Substitutions in a nanobody against a Pseudomonadota cytoplasmic protein

The starting design is a 126-residue nanobody that sits against its target mainly through CDR3, with some help from CDR2. The target is a cytoplasmic protein from Pseudomonadota, or possibly one domain of it. All structures and binding effects described here come from prediction, and none has been measured.

Target sequence: MPIFRLTIRHDDQLLGHFESDLPAALQAIRKIAASLSASGYSLDLLVAHSERRLLETGPDGVRMISREPLFAPAPLEQYLDSAP

Starting nanobody: EVQLLESGGGLVQAGDSLRLSCAASGRTSSIAAAGWFRQAPGKEREFVAAIQLGTGNTYYADSVKGRFTISRDNAKNTVYLQMNSLKPEDTAIYYCAAMVYFSRSLRSGQGSYKYWGQGTQVTVSS

Computed backbone of the complex, before any changes:
């Protein structure tokens, strides 16, 4: 499942975000976004379909050093308007 | 759904003022922001101004800043664009548009606006 991140701002100040990779992520985000938009917040949606992994080769083989989701901008209207 | 109806366009002389109105009907409570875009012949539609309805915060394209003012009357579900010191390069079809989910960073992207009016012609002669 992709990871969705709804970024929340007020008066240009970042307040935080809501992330979910659950099957109902877009349904939850739609409800949160509608409520926050009515209250005057600014919202941006990001989606990560993949991740960057940094690997290290050593005496004991290969190990993963880091895993970073690769978020990209997602149009709110496209994702929230079309999701059930 | 939401229907948007622009009015107030016309033919004016350079230096004149003109006020556009955009009346919204239907499920207007779902709208978080409204904006104006314009399209001159042979050019792409470009952002002019936007207003966040819940806060009254306004945003302008650099080419109109200081000359144009966007405002709202939430009781009438109407948004206005006051255009002062008009120039021939302001000649275009002006479109009213509305967002359901407000994004400050995407306010100038036409793809973020769900509802659109049919447009009103503004012609500024020299």
């Amino acid at each position: 499942m992709p990871i969705f991140r709804l970024t929340i701002r007020h008066d240009d100040q970042l307040l935080g975000h809501f992330e979910s990779d659950l099957p109902a992520a877009l349904q939850a985000i739609r409800k949160i976004a509608a409520s926050l938009s009515a209250s005057g917040y600014s919202l941006d949606l990001l989606v990560a379909h993949s991740e960057r992994r940094l690997l290290e080769t050593g005496p004991d083989g290969v190990r993963m050093i880091s895993r970073e989701p690769l978020f990209a901008p997602a149009p709110l209207e496209q994702y929230l308007d079309s999701a059930p | 759904e939401v229907q948007l109806l622009e009015s107030g366009g016309g033919l004016v002389q350079a230096g004149d003022s003109l006020r556009l109105s955009c009346a919204a009907s239907g499920r207007t409570s779902s709208i978080a922001a409204a904006g104006w875009f314009r399209q001159a012949p042979g050019k792409e539609r470009e952002f002019v101004a936007a207003i966040q309805l819940g806060t009254g915060n306004t945003y302008y394209a650099d080419s109109v800043k200081g000359r144009f003012t966007i405002s709202r009357d939430n009781a009438k579900n109407t948004v206005y664009l006051q255009m002062n010191s008009l120039k021939p390069e302001d000649t275009a079809i002006y479109y009213c548009a509305a967002m359901v989910y407000f994004s400050r960073s995407l306010r100038s992207g036409q793809g973020s606006y769900k509802y659109w009016g049919q447009g009103t012609q503004v012609t500024v002669s020299s």

Numbering runs sequentially along each chain, without an antibody scheme. In CDR3, Tyr101 lies against the target's helical residues Ala33, Ala34, Leu76 and Leu80, while Phe102 through Ser105 follow the target strand from Ser42 to Asp44. The nanobody's Arg104 and Lys114 form salt bridges with target Asp12 and Asp81, respectively. In CDR2, Gln52 and Thr55 meet the target loop around Gly40.

Each round changes the reference, meaning the best design so far.

1. Gln52His, in CDR2, leaves predicted affinity about the same. Glutamine hydrogen-bonds to the backbone of target Gly40 and Tyr41. Histidine bonds to the backbone of target Ser37 instead and still rests against Gly40, while the nanobody's Phe102 gains packing with Ser37. This looks like an even trade between polar side chains, and the reference keeps Gln52.

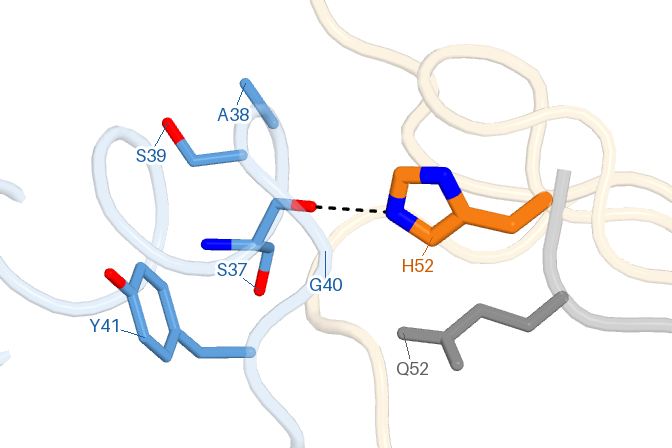
Gln52His beside target Ser37 through Tyr41, with the old side chain gray, the new one orange and target residues blue. Dashes in these pictures mark polar contacts in a single prediction; the text goes by what most predictions agree on, which may be fewer bonds.

2. Gly54Arg outperforms the reference in silico. This CDR2 glycine has no steady contact, whereas arginine reaches target Gly40 and lies against it. The nanobody's Gln52 gives up its own packing there and its bond to target Tyr41. No salt bridge appears, so the benefit may come from the long side chain covering the loop. Arg54 is carried forward.

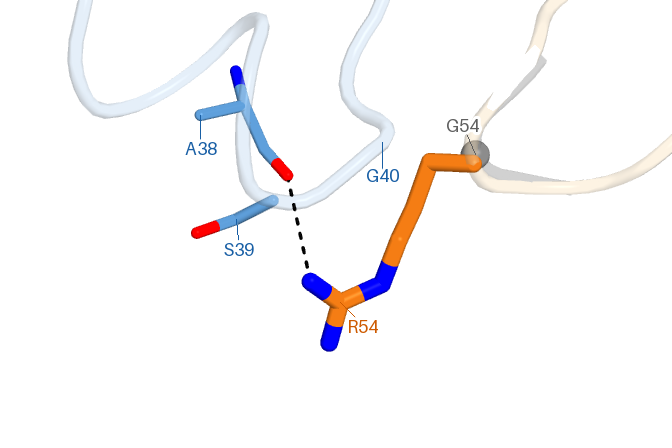
Gly54Arg with target Ala38, Ser39 and Gly40.

3. With Gly109Tyr, in CDR3, expected affinity is essentially unchanged. Where glycine makes no lasting contact, tyrosine leans on target Pro75 and hydrogen-bonds to Gln78. Meanwhile, the nanobody's Lys114 loses its packing against target Asp81. Gains and losses may cancel, and Gly109 stays.

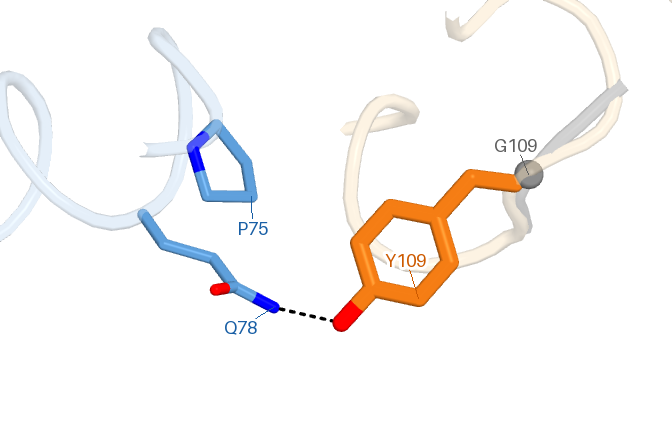
Gly109Tyr with target Pro75 and Gln78.

4. Gln52Met is expected to reduce affinity sharply. In the reference, glutamine hydrogen-bonds to the backbone of target Gly40, and with methionine the complex cannot be modelled reliably. Methionine has similar reach but cannot donate a side-chain hydrogen bond, which plausibly matters against exposed backbone. It is dropped.

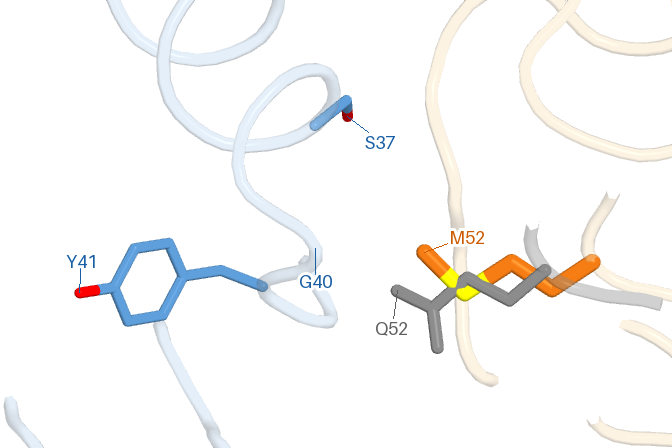
Gln52Met with target Ser37, Gly40 and Tyr41.

5. Val100Pro underperforms badly in silico. This CDR3 valine only grazes target Ser37 and Glu77, so its contacts hardly explain why the variant has no dependable binding position. Proline restricts the backbone and removes an amide hydrogen, and it may distort the adjoining stretch that meets the target. The reference is unchanged.

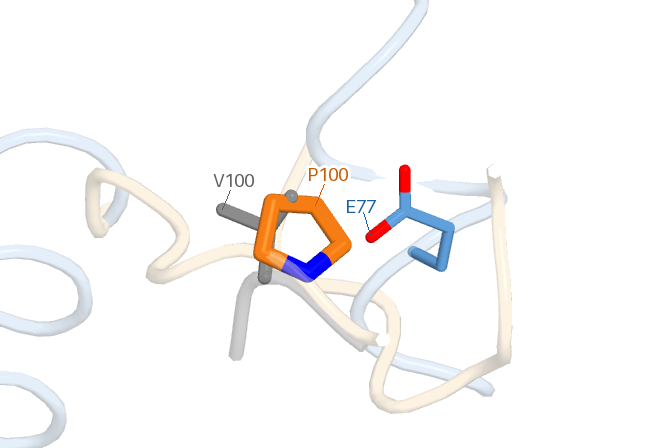
Val100Pro near target Glu77, with the variant laid onto the earlier design's pose.

6. For Tyr101Phe, the expectation is reduced affinity. The ring keeps target Ala33, Ala34, Leu76 and Leu80 but loses Arg30 and Glu77. Elsewhere, the nanobody's Arg54 shifts from target Gly40 to Ala38, and its Ala32 loses touch with target Ser37. The hydroxyl may suit the charged rim of this hydrophobic patch, although no hydrogen bond is modelled for it. Tyr101 stays.

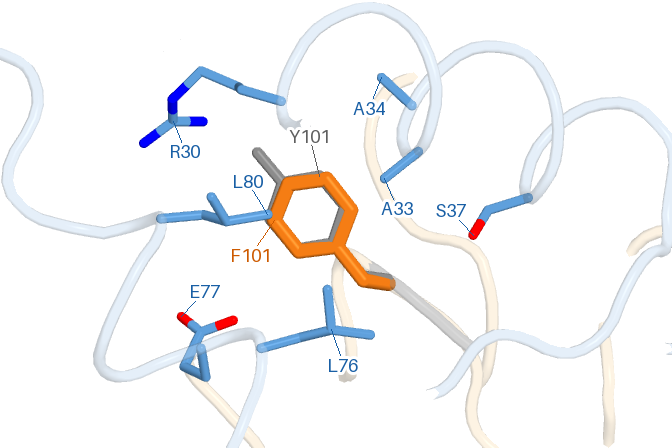
Tyr101Phe among target Arg30, Ala33, Ala34, Ser37, Leu76, Glu77 and Leu80.

7. Arg104Thr underperforms the reference in silico. Arginine lies against target Asp12 and forms a salt bridge with it. Threonine preserves the backbone hydrogen bond to target Ser42 and adds a side-chain bond there, but it is short and neutral and loses Asp12. The new bond apparently cannot replace the charge pair, so Arg104 is retained.

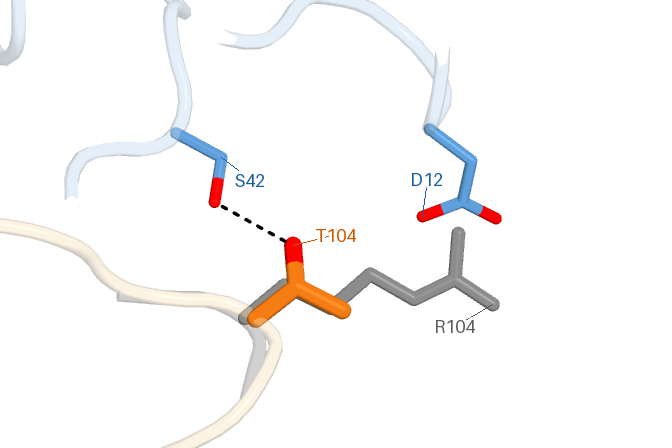
Arg104Thr with target Asp12 and Ser42.

8. Lys114His is expected to reduce affinity. Lysine sits against target Glu77 and Asp81, forming a salt bridge to the latter. Histidine touches both and hydrogen-bonds to Glu77, but the bridge is gone. Being mostly uncharged at neutral pH, it is probably a poorer partner for this acidic helix face. Lys114 stays.

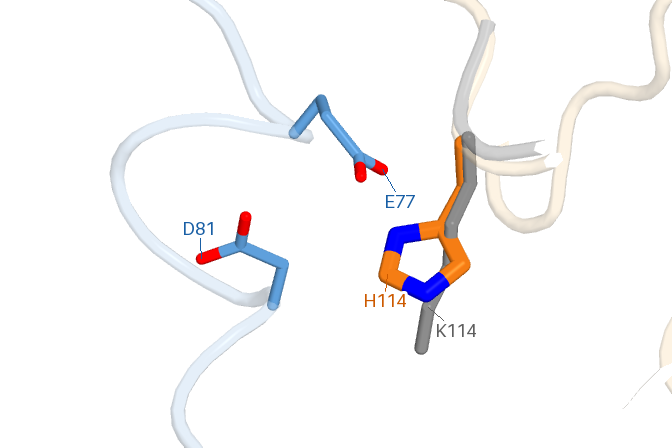
Lys114His with target Glu77 and Asp81.

9. A large drop in predicted affinity follows Arg104Phe. The variant has no trustworthy placement on the target, so its contacts cannot be read. Phenylalanine cannot reproduce arginine's salt bridge to target Asp12, and a bulky nonpolar ring is likely ill suited to this polar spot. It is set aside.

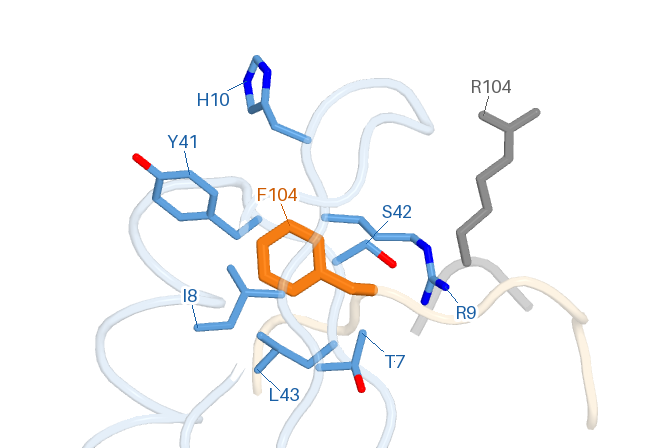
Arg104Phe, laid onto the earlier design's pose, near target Thr7 through His10 and Tyr41 through Leu43.

10. Arg104Tyr also underperforms in silico, though less severely than phenylalanine. Again the modelled complex is too uncertain to assign contacts. The hydroxyl may make the ring more tolerable, but threonine, phenylalanine and tyrosine all lack a positive charge for target Asp12, and all fall short. Arginine remains.

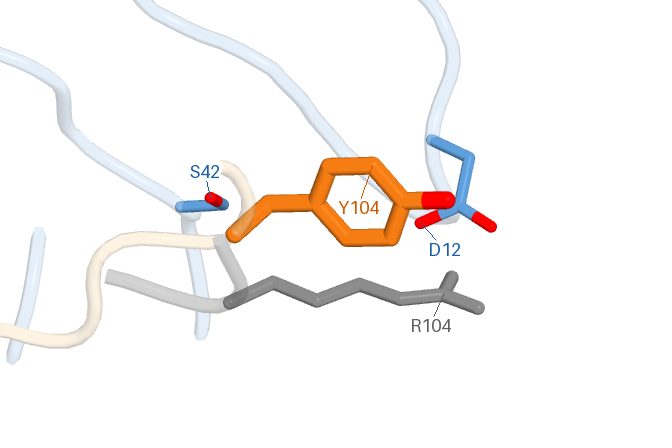
Arg104Tyr with target Asp12 and Ser42.

11. Ser105Lys is expected to reduce affinity substantially. The serine hydrogen-bonds to target Asp44, and with lysine no convincing binding arrangement emerges. A positive charge beside aspartate sounds attractive, but a partner already within serine's reach may leave little room for such a long side chain. Ser105 is kept.

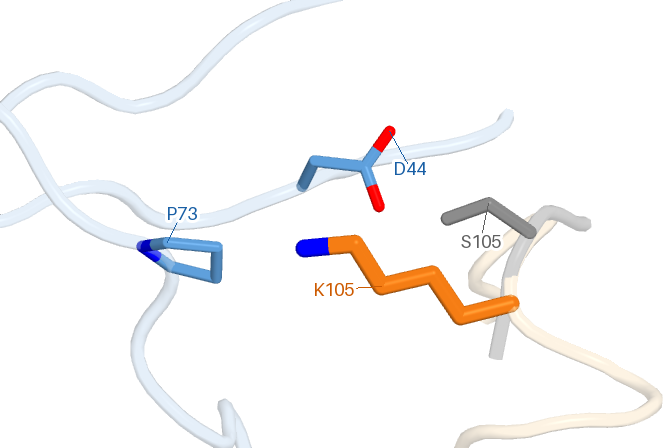
Ser105Lys with target Asp44 and Pro73.

12. In silico, Phe102Leu underperforms by a wide margin. Phenylalanine rests against target Ser42, while its backbone hydrogen-bonds to target Ser37 and the backbone of Leu43. Leucine could in principle make the same backbone bonds, yet the variant cannot be placed with confidence. The flat ring may help hold this segment in register, and it stays.

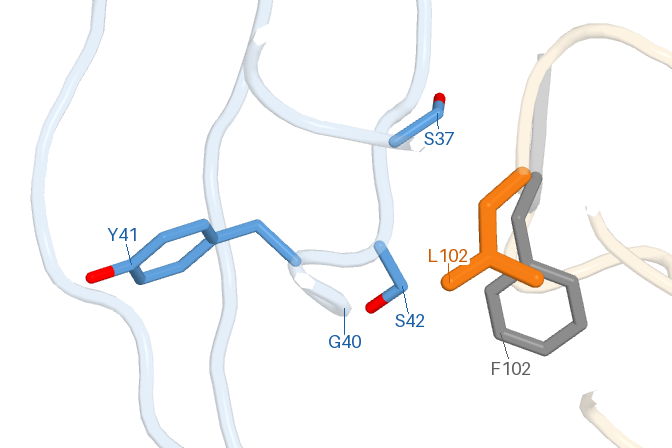
Phe102Leu with target Ser37, Gly40, Tyr41 and Ser42.

13. Ser103Ala is expected to reduce affinity greatly. Serine hydrogen-bonds to target Asp44 and to the backbone of Leu43, and the alanine variant yields no reliable complex. Since only a hydroxyl is removed, crowding is unlikely, and those bonds probably anchor CDR3 to the strand. The reference keeps serine.

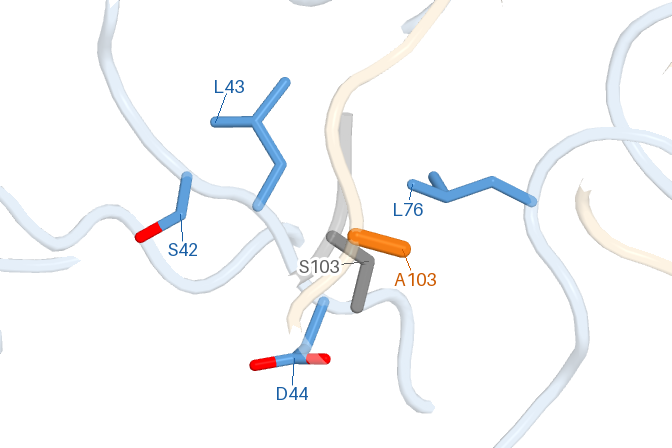
Ser103Ala with target Ser42, Leu43, Asp44 and Leu76.

14. Gln52Asn heavily underperforms the reference in silico. Its position on the target is unresolved. Asparagine keeps the amide but is one carbon shorter, so it may not reach the backbone of target Gly40. Together with methionine and histidine (the latter tried before Arg54 was added), this suggests a need for both reach and a hydrogen-bond donor. Gln52 remains.

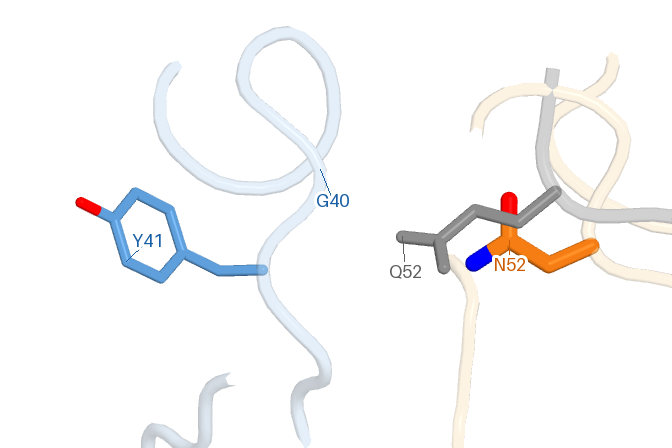
Gln52Asn with target Gly40 and Tyr41.

15. Gly111Arg, in CDR3, performs about level with the reference in silico. Glycine and arginine alike only brush target Glu77, and no salt bridge forms. Simply putting a positive charge near an acidic surface seems insufficient, so the substitution is not adopted.

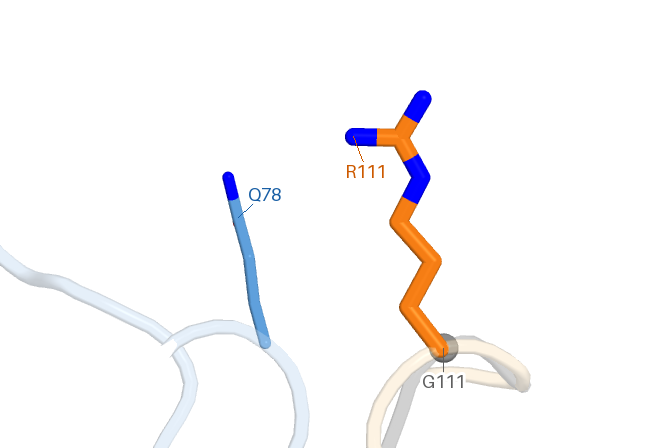
Gly111Arg near target Gln78.

16. Reduced affinity is expected for Lys114Ser. Serine has neither the length nor the charge to reproduce lysine's contacts with target Glu77 and Asp81, and the variant's binding mode is uncertain. As with histidine, losing the Asp81 salt bridge is the likely cost. Lysine is retained.

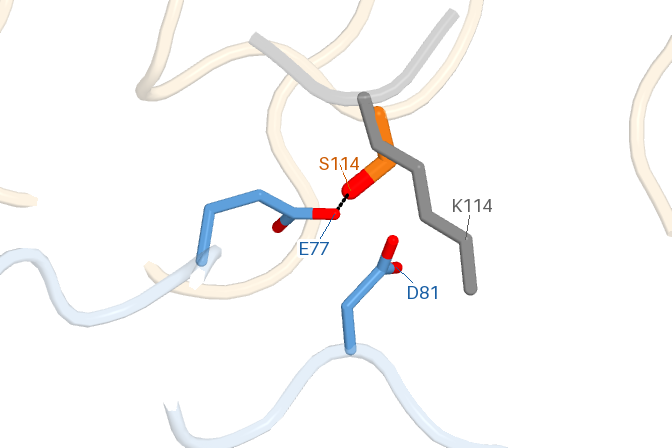
Lys114Ser with target Glu77 and Asp81.

17. Ser112Tyr is expected to enhance affinity. This CDR3 serine scarcely meets target Glu77, whereas tyrosine settles against Pro75, a good kind of partner for an aromatic ring. The neighboring nanobody Gly111 gains backbone-to-backbone hydrogen bonds with target Glu77 and Gln78. In exchange, the nanobody's Arg104 loses its packing with target Asp12 and its bond to Ser42, and Lys114 loses its packing with target Asp81, though both salt bridges survive. Tyrosine at 109 also reaches Pro75 without a net gain, so the new backbone bonds may be the difference. Tyr112 joins the reference.

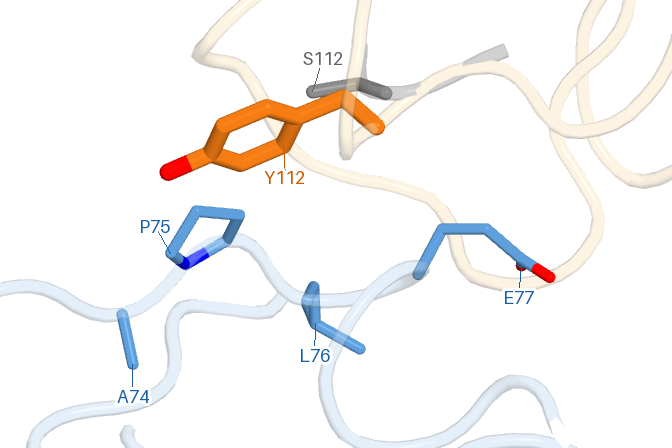
Ser112Tyr with target Ala74, Pro75, Leu76 and Glu77.

18. Val100Arg outperforms the updated reference in silico. Valine makes only glancing contact with target Ser37 and Glu77, but arginine forms salt bridges with Glu77 and Asp81. The nanobody's Tyr101 loses contact with target Arg30, apparently a smaller cost. Unlike proline here, arginine leaves the backbone unconstrained, and unlike arginine at 111, it engages the acidic side chains. Arg100 is carried forward.

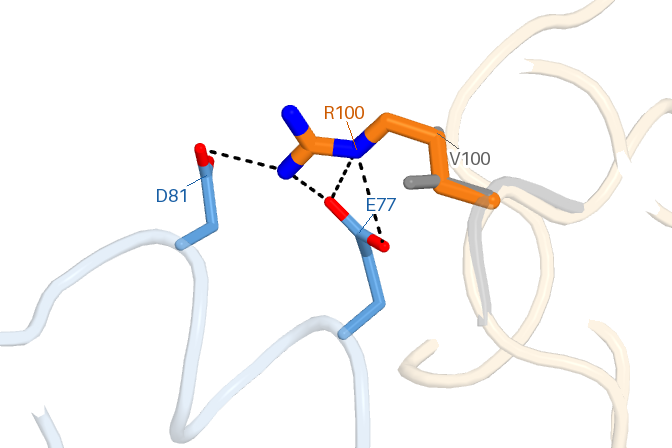
Val100Arg with target Glu77 and Asp81.

The best design overall is Gly54Arg+Val100Arg+Ser112Tyr. It far outperforms the starting design in silico, although confidence in its predicted interface is only moderate.

Final nanobody: EVQLLESGGGLVQAGDSLRLSCAASGRTSSIAAAGWFRQAPGKEREFVAAIQLRTGNTYYADSVKGRFTISRDNAKNTVYLQMNSLKPEDTAIYYCAAMRYFSRSLRSGQGYYKYWGQGTQVTVSS

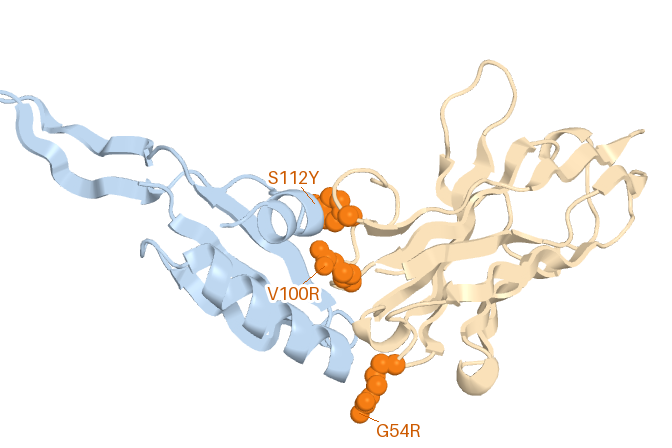
The whole final complex, with the target pale blue, the nanobody pale orange and side chains that differ from the start as orange spheres.

Along the target's Ser42 to Asp44 strand, the predictions favor a closely fitted CDR3 with an aromatic ring at nanobody position 102 and small hydroxyl side chains at 103 and 105. Tyrosine is preferred at 101, over the target's helical hydrophobic patch, and at 112, beside target Pro75. Long, positive side chains are favored where they reach an acidic partner: Arg104 for target Asp12, Arg100 for Glu77 and Asp81, and Lys114 for Asp81. At the target's Gly40 loop, the preference is for a hydrogen-bond donor with enough reach at 52, with Arg54 lying alongside.

The predictions argue against neutral replacements at 104 or 114, methionine or asparagine at 52, proline at 100, leucine at 102, lysine at 105, and removing the hydroxyl at 101 or 103. The computed gains all come from positions that start with little or no target contact, while substitutions at established contacts at best break even.